# An antibody Fv against the STAS-domain protein MlaB

The surface that this antibody covers is largely helical, with a patch of nonpolar side chains in the middle and charged and polar residues around the rim. It belongs to MlaB, the STAS-domain component of an Mla ABC-type transporter from Micromonosporaceae. All structures and outcomes described here are computed predictions that no experiment has verified.

Target sequence: MNHDTRAVELRDELTIQTAAVEFPRLLAALDKNATVRVGLAGVTEMDTAGLQLLLAVRREARRLGGDAEFHDASDAVRAALAIVHLDDKLRPAGGAG

Starting Fv: VH: QVQLVESGGGVVQPGRSLRLSCAASGFIDRRDSLHWIRQSPGKGLEWVAIIFNFIDMGYYADSVKGRFTISRDNSKNTLYLQMNSLRAEDTAVYYCAKLDPIKEDQDIIFPVWGQGTTVTVSS VL: DIQMTQSPSTLSTSVGDRVTITCRASQSISSYLAWYQQKPGKAPKLLIYKASTLQSGVPSRFSGSGSGTEFTLTISSLQPDDFATYYCQQYDRRFTFGQGTKLEIK

The two are predicted to dock like this:
Amino acid sequence: MNHDTRAVELRDELTIQTAAVEFPRLLAALDKNATVRVGLAGVTEMDTAGLQLLLAVRREARRLGGDAEFHDASDAVRAALAIVHLDDKLRPAGGAG
Amino acid sequence: QVQLVESGGGVVQPGRSLRLSCAASGFIDRRDSLHWIRQSPGKGLEWVAIIFNFIDMGYYADSVKGRFTISRDNSKNTLYLQMNSLRAEDTAVYYCAKLDPIKEDQDIIFPVWGQGTTVTVSS
Amino acid sequence: DIQMTQSPSTLSTSVGDRVTITCRASQSISSYLAWYQQKPGKAPKLLIYKASTLQSGVPSRFSGSGSGTEFTLTISSLQPDDFATYYCQQYDRRFTFGQGTKLEIK
């Protein structure tokens, strides 16, 4: 039985304040041995909690034998990723905290 | 079938602390989330806090952030709400609820609620 | 936050009547809306989700409609068991509830 790649489009804020809704919504899209495609074009704001949320979803998708692919990063998403990449350059890899 | 039973409510003075418990029976999926929702005469139903089963992180409504802490004890299948610096506006019936995401439509609903426990904050 | 405003706040009605309760969102929530029924001393009971989908075990006299910012709950022929308070809840970005509509015997 073929299983289509599932697609989810996120929009608006992906932040510590919206995690209570966005995280369960993304988790519900996961399936065993399947890839979910997560569209980010509509995301107007993202903070560190939002990034942690996306990484946790990908980790869970891989635990289920699939993956999560993030597509079409908005300006807000790109800005948040740039901040994290600058912080990463200043911090040791694998450090606690 | 999951059942939720809250306890720990009572009458306390402003500025004091109280800890609520929610004992869960039955299976809770790793991807389910557990919530506190409160209901007061003045503000009606208000979402308060969430904790996810597979990560130990809590998220909070602005009205309680910094004062309330949600946690769970997996060995006892019990959800907690530690409430510090209580105020009169925290007076409410506090419900424990399980969020049940519907996979195909990504709908996020609360089909399972406890009976509630009453917190009264007054001098 | 997305504010949910219900109307009317109280509705006096009779068994057998067709009842309509409305819920307005301060910004579009697509179809991410649920309806709950609550009786005194009890927890809310889920009736409808995704604006129009009946929860299992809910009588077919209940129906929901709407999208965007305007939503309705309809009871086609009111039964005695339907006198309660009804709440809408959006779940688009956060969980925000309406203030409730109390359905009373006329």

Binder residues carry the prefix H: or L: for the heavy or light chain, and target residues have no prefix. Numbering is sequential along each chain and follows no antibody scheme.

In the starting design, the target helix bearing Ala20, Val21, Phe23, Pro24 and Leu27 lies against CDR-H2, CDR-H3 and CDR-L3. CDR-H1 reaches Glu60 and Arg63 on another helix, while CDR-L3 also meets the loop residues Arg11, Glu13 and Gln17. Each mutant is made from the running best and compared with it.

1. Versus the running best, L:D92E is predicted to bind about equally well. In CDR-L3, L:Asp92 forms a salt bridge with Arg11 and a hydrogen bond from its backbone to Arg25, but sits near the like charge of Asp12. The longer glutamate keeps the salt bridge and sheds both the hydrogen bond and the close approach to Asp12, changes that may offset each other. Aspartate stays.

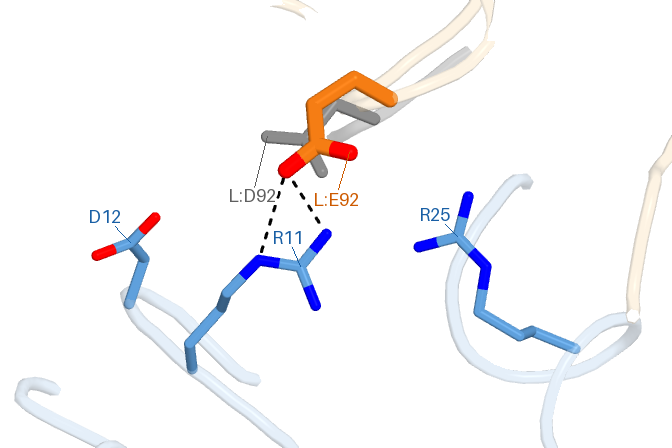
L:D92E beside Arg11, Asp12 and Arg25, with the old side chain in gray, the new one in orange and target residues in blue. Here and below, any dashes link polar atoms that lie close in one sampled model; the description keeps to bonds found in a majority of the models.

2. For H:F54S, the computed verdict is inconsequential. H:Phe54 in CDR-H2 rests against Phe23 and Leu27, whereas serine only grazes these residues and Glu60. Elsewhere, H:Met57 gains contact with Gln52, H:Ile108 loses Val21, and L:Asp92 is no longer close to Asp12. Either the ring contributes little or these shifts make up for its removal. The mutation is not kept.

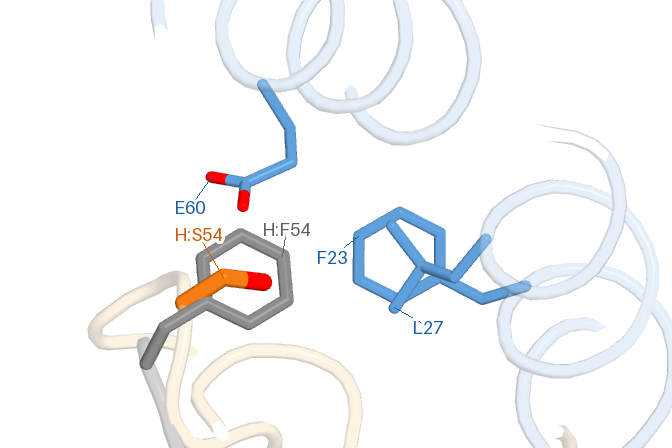
H:F54S with target residues Phe23, Leu27 and Glu60.

3. With L:Y91R, binding to the target rises, per the model. Tyrosine and arginine at this CDR-L3 position both hydrogen-bond to Arg25 through their backbone, so the direct contact does not explain the gain. Nearby, H:Ile108 comes off Arg25, and the close approach of L:Asp92 to Asp12 disappears, although that relief also occurs in the first two mutants without benefit. L:Y91R is carried forward.

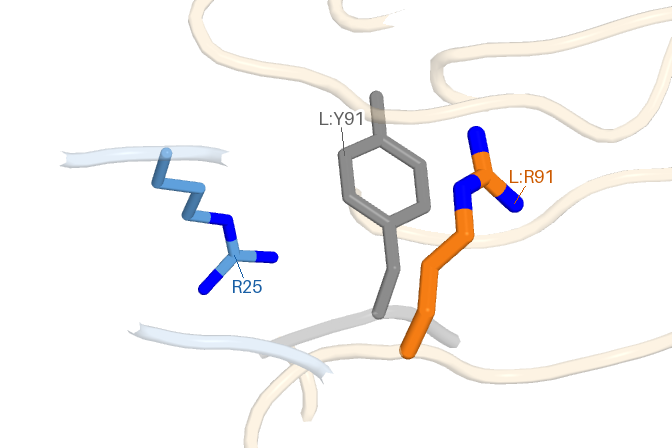
L:Y91R with target residue Arg25.

4. H:D105E represents essentially no predicted change from the running best. Neither aspartate nor glutamate at this CDR-H3 position makes lasting contact with the target, and the only addition elsewhere is L:Arg94 against Thr18. A neutral result is reasonable for a swap that preserves charge outside the contact surface. Aspartate is retained.

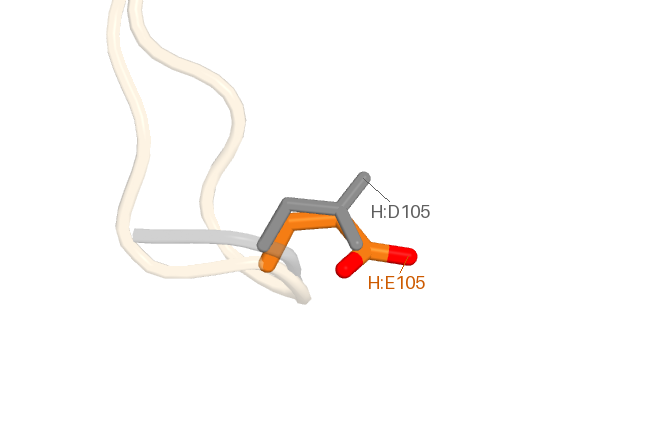
H:D105E, with no target residue near enough to be drawn.

5. From what the model says, L:R91G likely diminishes binding severely. L:Arg91 bonds to Arg25 through its backbone, which glycine could do in principle, but the mutant cannot be placed reliably on the target and its contacts are unknown. Since both tyrosine and arginine support a defined complex, a substantial side chain may be needed to hold CDR-L3 in shape. Arginine stays.

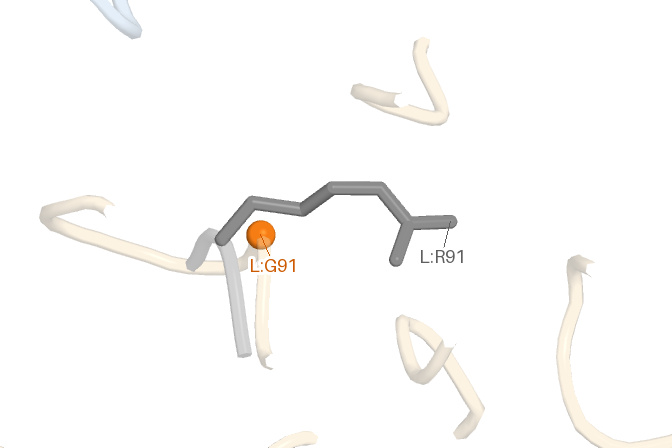
L:R91G, shown without target residues because none lies close enough.

6. Versus the running best, the double mutant H:F52R with L:D92N is predicted to bind far worse. Beforehand, H:Phe52 in CDR-H2 lies against Phe23, Pro24 and Leu27, and L:Asp92 pairs with Arg11 and bonds to Arg25. The mutant has no dependable binding geometry. Placing a charge on the nonpolar patch could be costly, as could neutralizing one partner of a salt bridge, but the two effects cannot be separated. Both mutations are discarded.

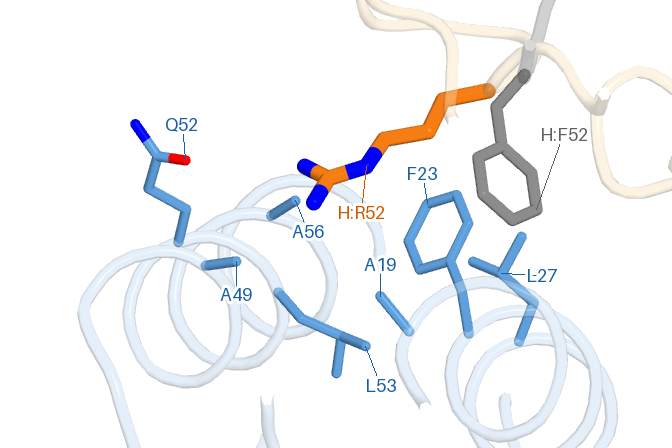
H:F52R among target residues including Ala19, Phe23, Leu27 and Leu53.

7. For H:R31F, the computed verdict is detrimental. H:Arg31 in CDR-H1 hydrogen-bonds to the backbone of Leu30 and leans on Glu60. Phenylalanine touches Leu27, Glu60 and Leu64, and its neighbor H:Arg30 gains packing against Glu60, but the hydrogen bond is gone. The added nonpolar contact apparently fails to replace a polar, positively charged side chain at this edge. Arginine is retained.

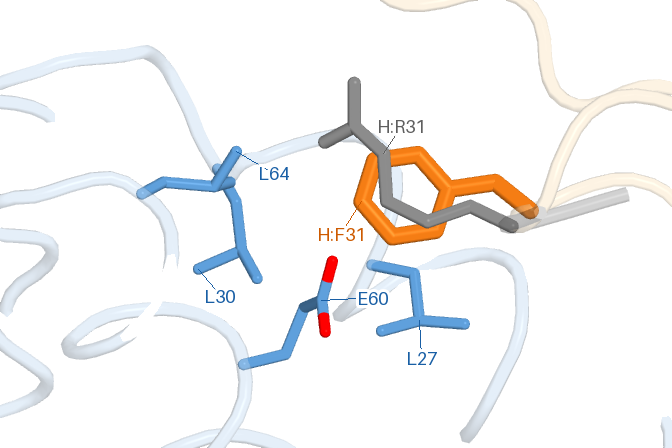
H:R31F with target residues Leu27, Leu30, Glu60 and Leu64.

8. With L:Y32L, modelled binding holds roughly steady. The ring of L:Tyr32 in CDR-L1 lies against Arg25, while leucine gives up that contact and merely brushes Arg11. CDR-H2 also resettles: H:Phe52 gains Leu53 and H:Phe54 gains Val57, as H:Phe54 and H:Ile55 both leave Phe23. Packing seems to be redistributed with little net effect, and tyrosine stays.

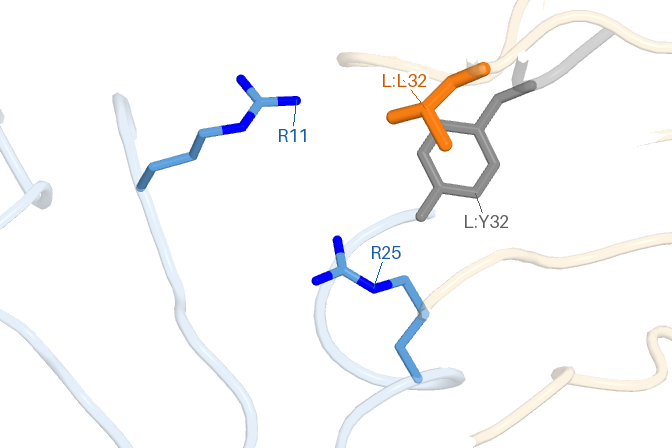
L:Y32L with target residues Arg11 and Arg25.

9. H:F54L together with L:R94K is a predicted improvement on the running best. H:Leu54 meets the same residues as the phenylalanine it replaces, namely Phe23, Leu27 and Glu60. In CDR-L3, L:Arg94 by this stage only rests against Gln17, and lysine adds a hydrogen bond to that contact. H:Phe52 also gains Ala19 and Ala20, and H:Ile55 gains Ala56. The benefit could come from the hydrogen bond, from closer seating of CDR-H2 or from both, so neither mutation can be credited alone. Both are carried forward.

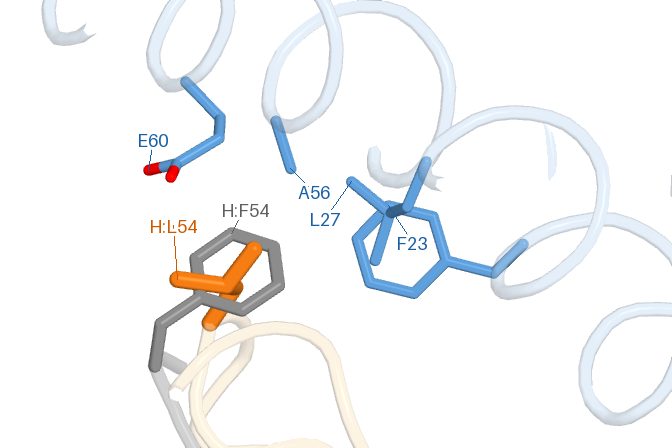
H:F54L with target residues Phe23, Leu27, Ala56 and Glu60.

10. According to the model, H:F52L combined with L:K94S likely diminishes binding. H:Phe52 spans Ala19, Ala20, Phe23 and Pro24, of which leucine reaches only Phe23. Serine loses both the hydrogen bond and the packing that L:Lys94 has with Gln17, leaving a glancing contact with Val21. Each smaller side chain gives up part of the interface, and either could account for the decline. Neither is kept.

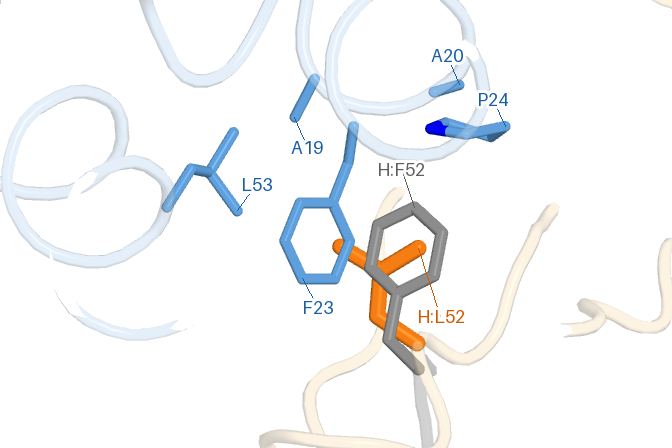
H:F52L, as part of the double mutant, with target residues Ala19, Ala20, Phe23, Pro24 and Leu53.

11. Versus the running best, H:I108Y is expected to bind worse. H:Ile108 in CDR-H3 fits against Val21 and Pro24, whereas tyrosine trades Val21 for Arg25. Meanwhile L:Tyr32 loses Arg25, H:Phe52 loses Ala20 and H:Ile55 loses Ala56. This spread of losses suggests that the ring is too bulky for the site and disturbs the seating of other loops. Isoleucine stays.

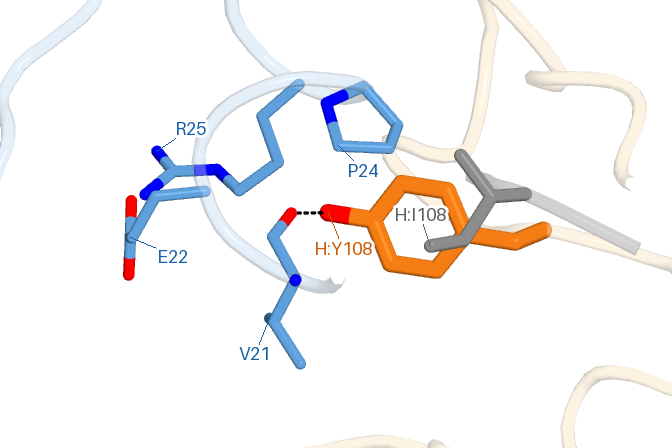
H:I108Y with target residues Val21, Glu22, Pro24 and Arg25.

12. For H:L54N, the predicted effect is inconsequential. Asparagine exchanges the packing of leucine against Phe23, Leu27 and Glu60 for a hydrogen bond to Glu60, and L:Arg93 loses its packing against Asp12. The position lies where the nonpolar patch meets the charged rim, which may explain why it accommodates phenylalanine, serine, leucine and asparagine. Leucine is retained.

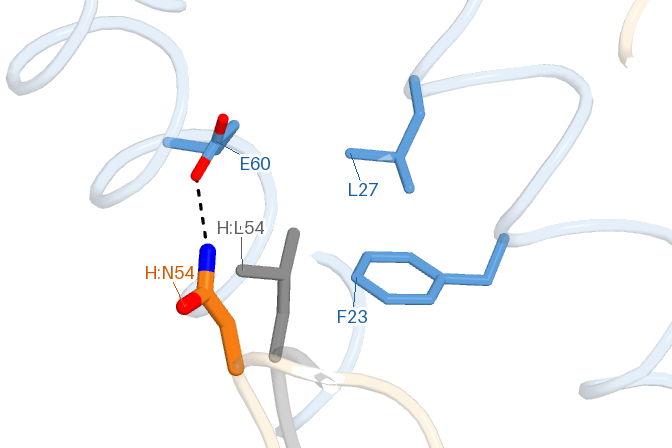
H:L54N with target residues Phe23, Leu27 and Glu60.

13. With H:F52L alone, binding drops, per the model. Leucine again holds only Phe23, giving up Ala19, Ala20 and Pro24, and H:Ile55 parts from Ala56. This isolates one half of mutant 10 and shows that it carries a cost by itself, while leaving the effect of L:K94S unresolved. Hydrophobicity alone seems insufficient here, probably because a broad, flat ring covers small residues on successive helical turns better than a branched chain does. Phenylalanine stays.

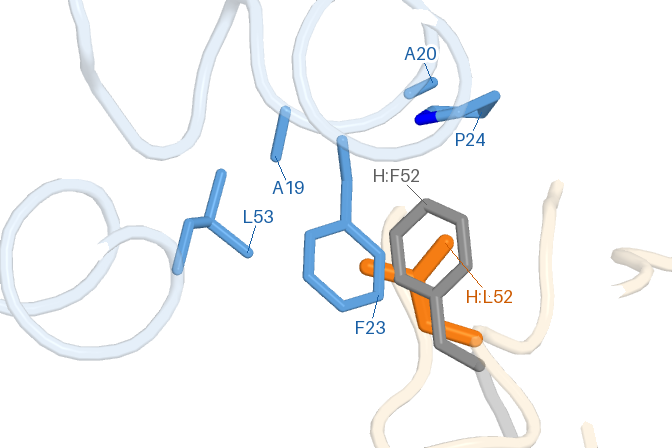
The single mutation H:F52L with target residues Ala19, Ala20, Phe23, Pro24 and Leu53.

14. H:R30Y paired with the reversion L:R91Y is a predicted regression from the running best. H:Arg30 in CDR-H1 forms a salt bridge with Glu60 while lying against the like-charged Arg63. Tyrosine leaves Arg63 and replaces the salt bridge with a hydrogen bond and packing against Glu60. L:Tyr91 keeps the backbone bond to Arg25, and H:Ile108 returns to that residue as L:Tyr32 leaves it. Packing of H:Ile55 with Ala56 and of L:Arg93 with Asp12 also lapses. Because the reversion undoes an earlier gain, the loss cannot be assigned to the missing salt bridge. Both arginines stay.

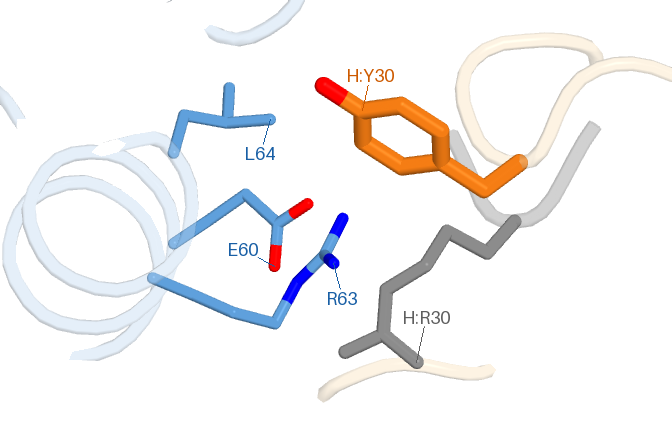
H:R30Y with target residues Glu60, Arg63 and Leu64.

15. From what the model says, H:I108D likely diminishes binding by a wide margin. Aspartate loses the hold of isoleucine on Val21 and Pro24 and finds no stable partner. Although H:Pro101 picks up Pro24, H:Phe52 loses Ala20, L:Tyr32 loses Arg25, and L:Arg91 comes close to the like charge of Arg25. A carboxylate is costly to strip of water, and this nonpolar site probably offers nothing in return. Taken with the tyrosine mutant, the result points to a need for a compact hydrophobic residue. Isoleucine is retained.

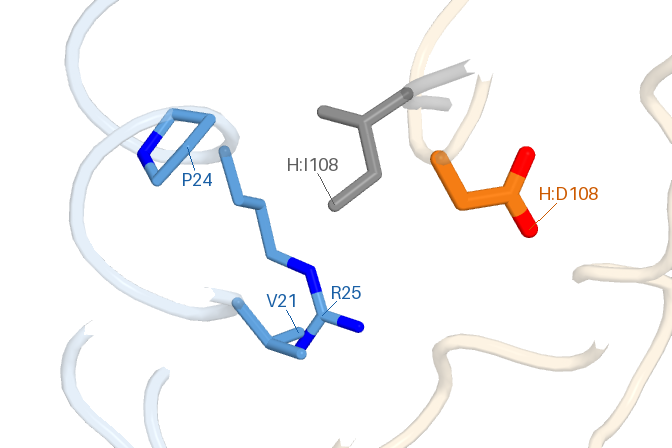
H:I108D with target residues Val21, Pro24 and Arg25.

16. Versus the running best, H:K103Y is predicted to bind better. H:Lys103 in CDR-H3 makes a salt bridge with Asp31 but sits near the positive charge of Arg6. Tyrosine gives up the bridge, lies against Arg6, Ala28 and Ala29, and hydrogen-bonds to the backbone of Ala7. Elsewhere, H:Arg31 gains packing against Leu30 and H:Ile55 loses Ala56. Amid mixed charges, a neutral ring with a polar tip plausibly does better because it turns a repelling neighbor into a packing surface. H:K103Y is carried forward.

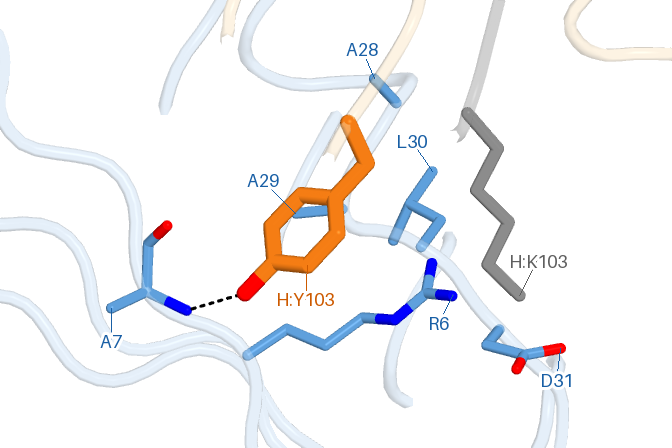
H:K103Y with target residues Arg6, Ala7, Ala28, Ala29, Leu30 and Asp31.

17. For L:S30Y, the computed verdict is beneficial. L:Ser30 in CDR-L1 has no persistent contact with the target, whereas tyrosine reaches Arg11, whose long chain and flat guanidinium group suit an aromatic partner. In addition, L:Arg93 forms a salt bridge with Glu13, and H:Ile55 settles against Leu53 and Ala56. The gain may reflect both the wider footprint and these indirect adjustments. L:S30Y is carried forward.

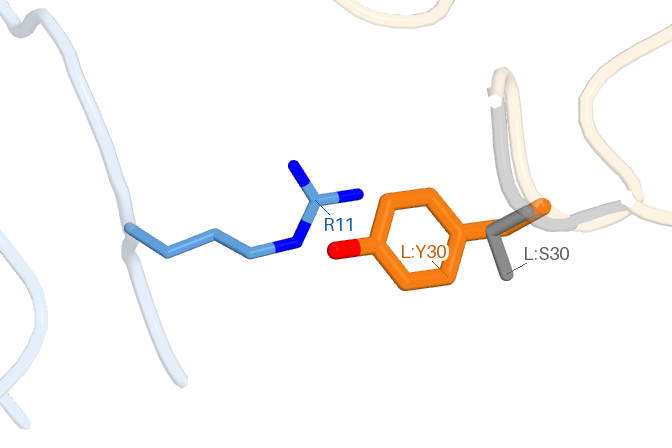
L:S30Y with target residue Arg11.

18. With L:K94F, modelled binding drops steeply. L:Lys94 lies along Gln17 and hydrogen-bonds to it, while phenylalanine has no side-chain donor and only skims Gln17 and Val21. H:Ile50 loses Ala20 and H:Ile55 loses Leu53 and Ala56, and new contacts of H:Leu54 with Leu27 and H:Pro101 with Pro24 evidently do not compensate. A rigid nonpolar ring appears poorly matched to this polar loop site. Lysine stays.

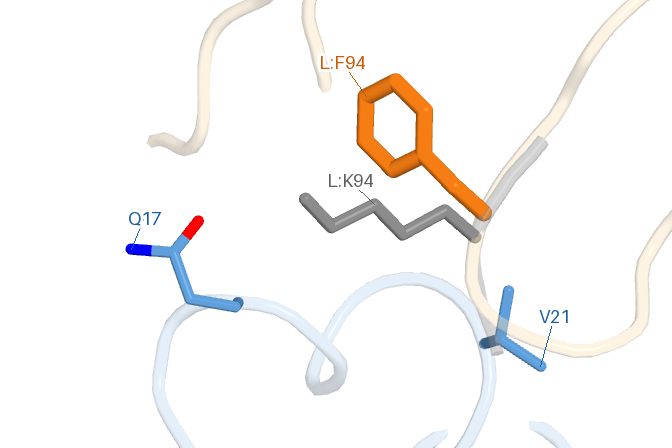
L:K94F with target residues Gln17 and Val21.

The best design overall is mutant 17, which carries H:F54L, H:K103Y, L:S30Y, L:Y91R and L:R94K. It is predicted to bind far better than the starting Fv, and its interface is modelled with confidence.

Final Fv: VH: QVQLVESGGGVVQPGRSLRLSCAASGFIDRRDSLHWIRQSPGKGLEWVAIIFNLIDMGYYADSVKGRFTISRDNSKNTLYLQMNSLRAEDTAVYYCAKLDPIYEDQDIIFPVWGQGTTVTVSS VL: DIQMTQSPSTLSTSVGDRVTITCRASQSIYSYLAWYQQKPGKAPKLLIYKASTLQSGVPSRFSGSGSGTEFTLTISSLQPDDFATYYCQQRDRKFTFGQGTKLEIK

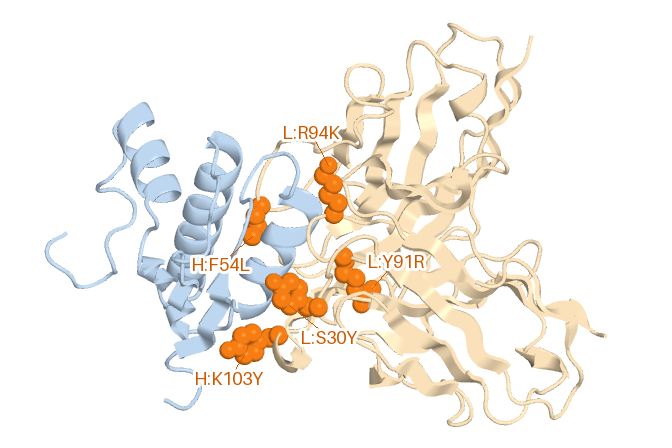
The whole final complex, with the target in pale blue, the binder in pale orange and the side chains that differ from the start as orange spheres.

At the center of this target's site, the predictions favor nonpolar side chains of the appropriate shape. Position H:52 does best with an aromatic ring across Ala19, Ala20, Phe23 and Pro24, and H:108 with a compact aliphatic residue on Val21 and Pro24. H:Trp47, H:Ile50, H:Ile55, H:Tyr59, H:Leu99, H:Pro101 and L:Phe95 complete this surface, although no mutant tests them.

Around the rim, the predictions favor long hydrogen-bond donors, with arginine at H:31 for the backbone of Leu30 and lysine at L:94 for Gln17. They also favor tyrosines at H:103 and L:30, laid against Arg6 and Arg11. Arginine is preferred at L:91 for reasons that the contacts leave unclear. The salt bridges from H:Arg30 to Glu60 and from L:Asp92 to Arg11 persist, but neither is removed in isolation. Position H:54 is permissive, and H:105 and L:32 each tolerate the one substitution tried.

The changes to avoid, by these predictions, are a smaller side chain at H:52, a bulky ring or an acid at H:108, glycine at L:91, and phenylalanine in place of the donors at H:31 and L:94. A charge at H:52 is also suspect, although it appears only in a double mutant.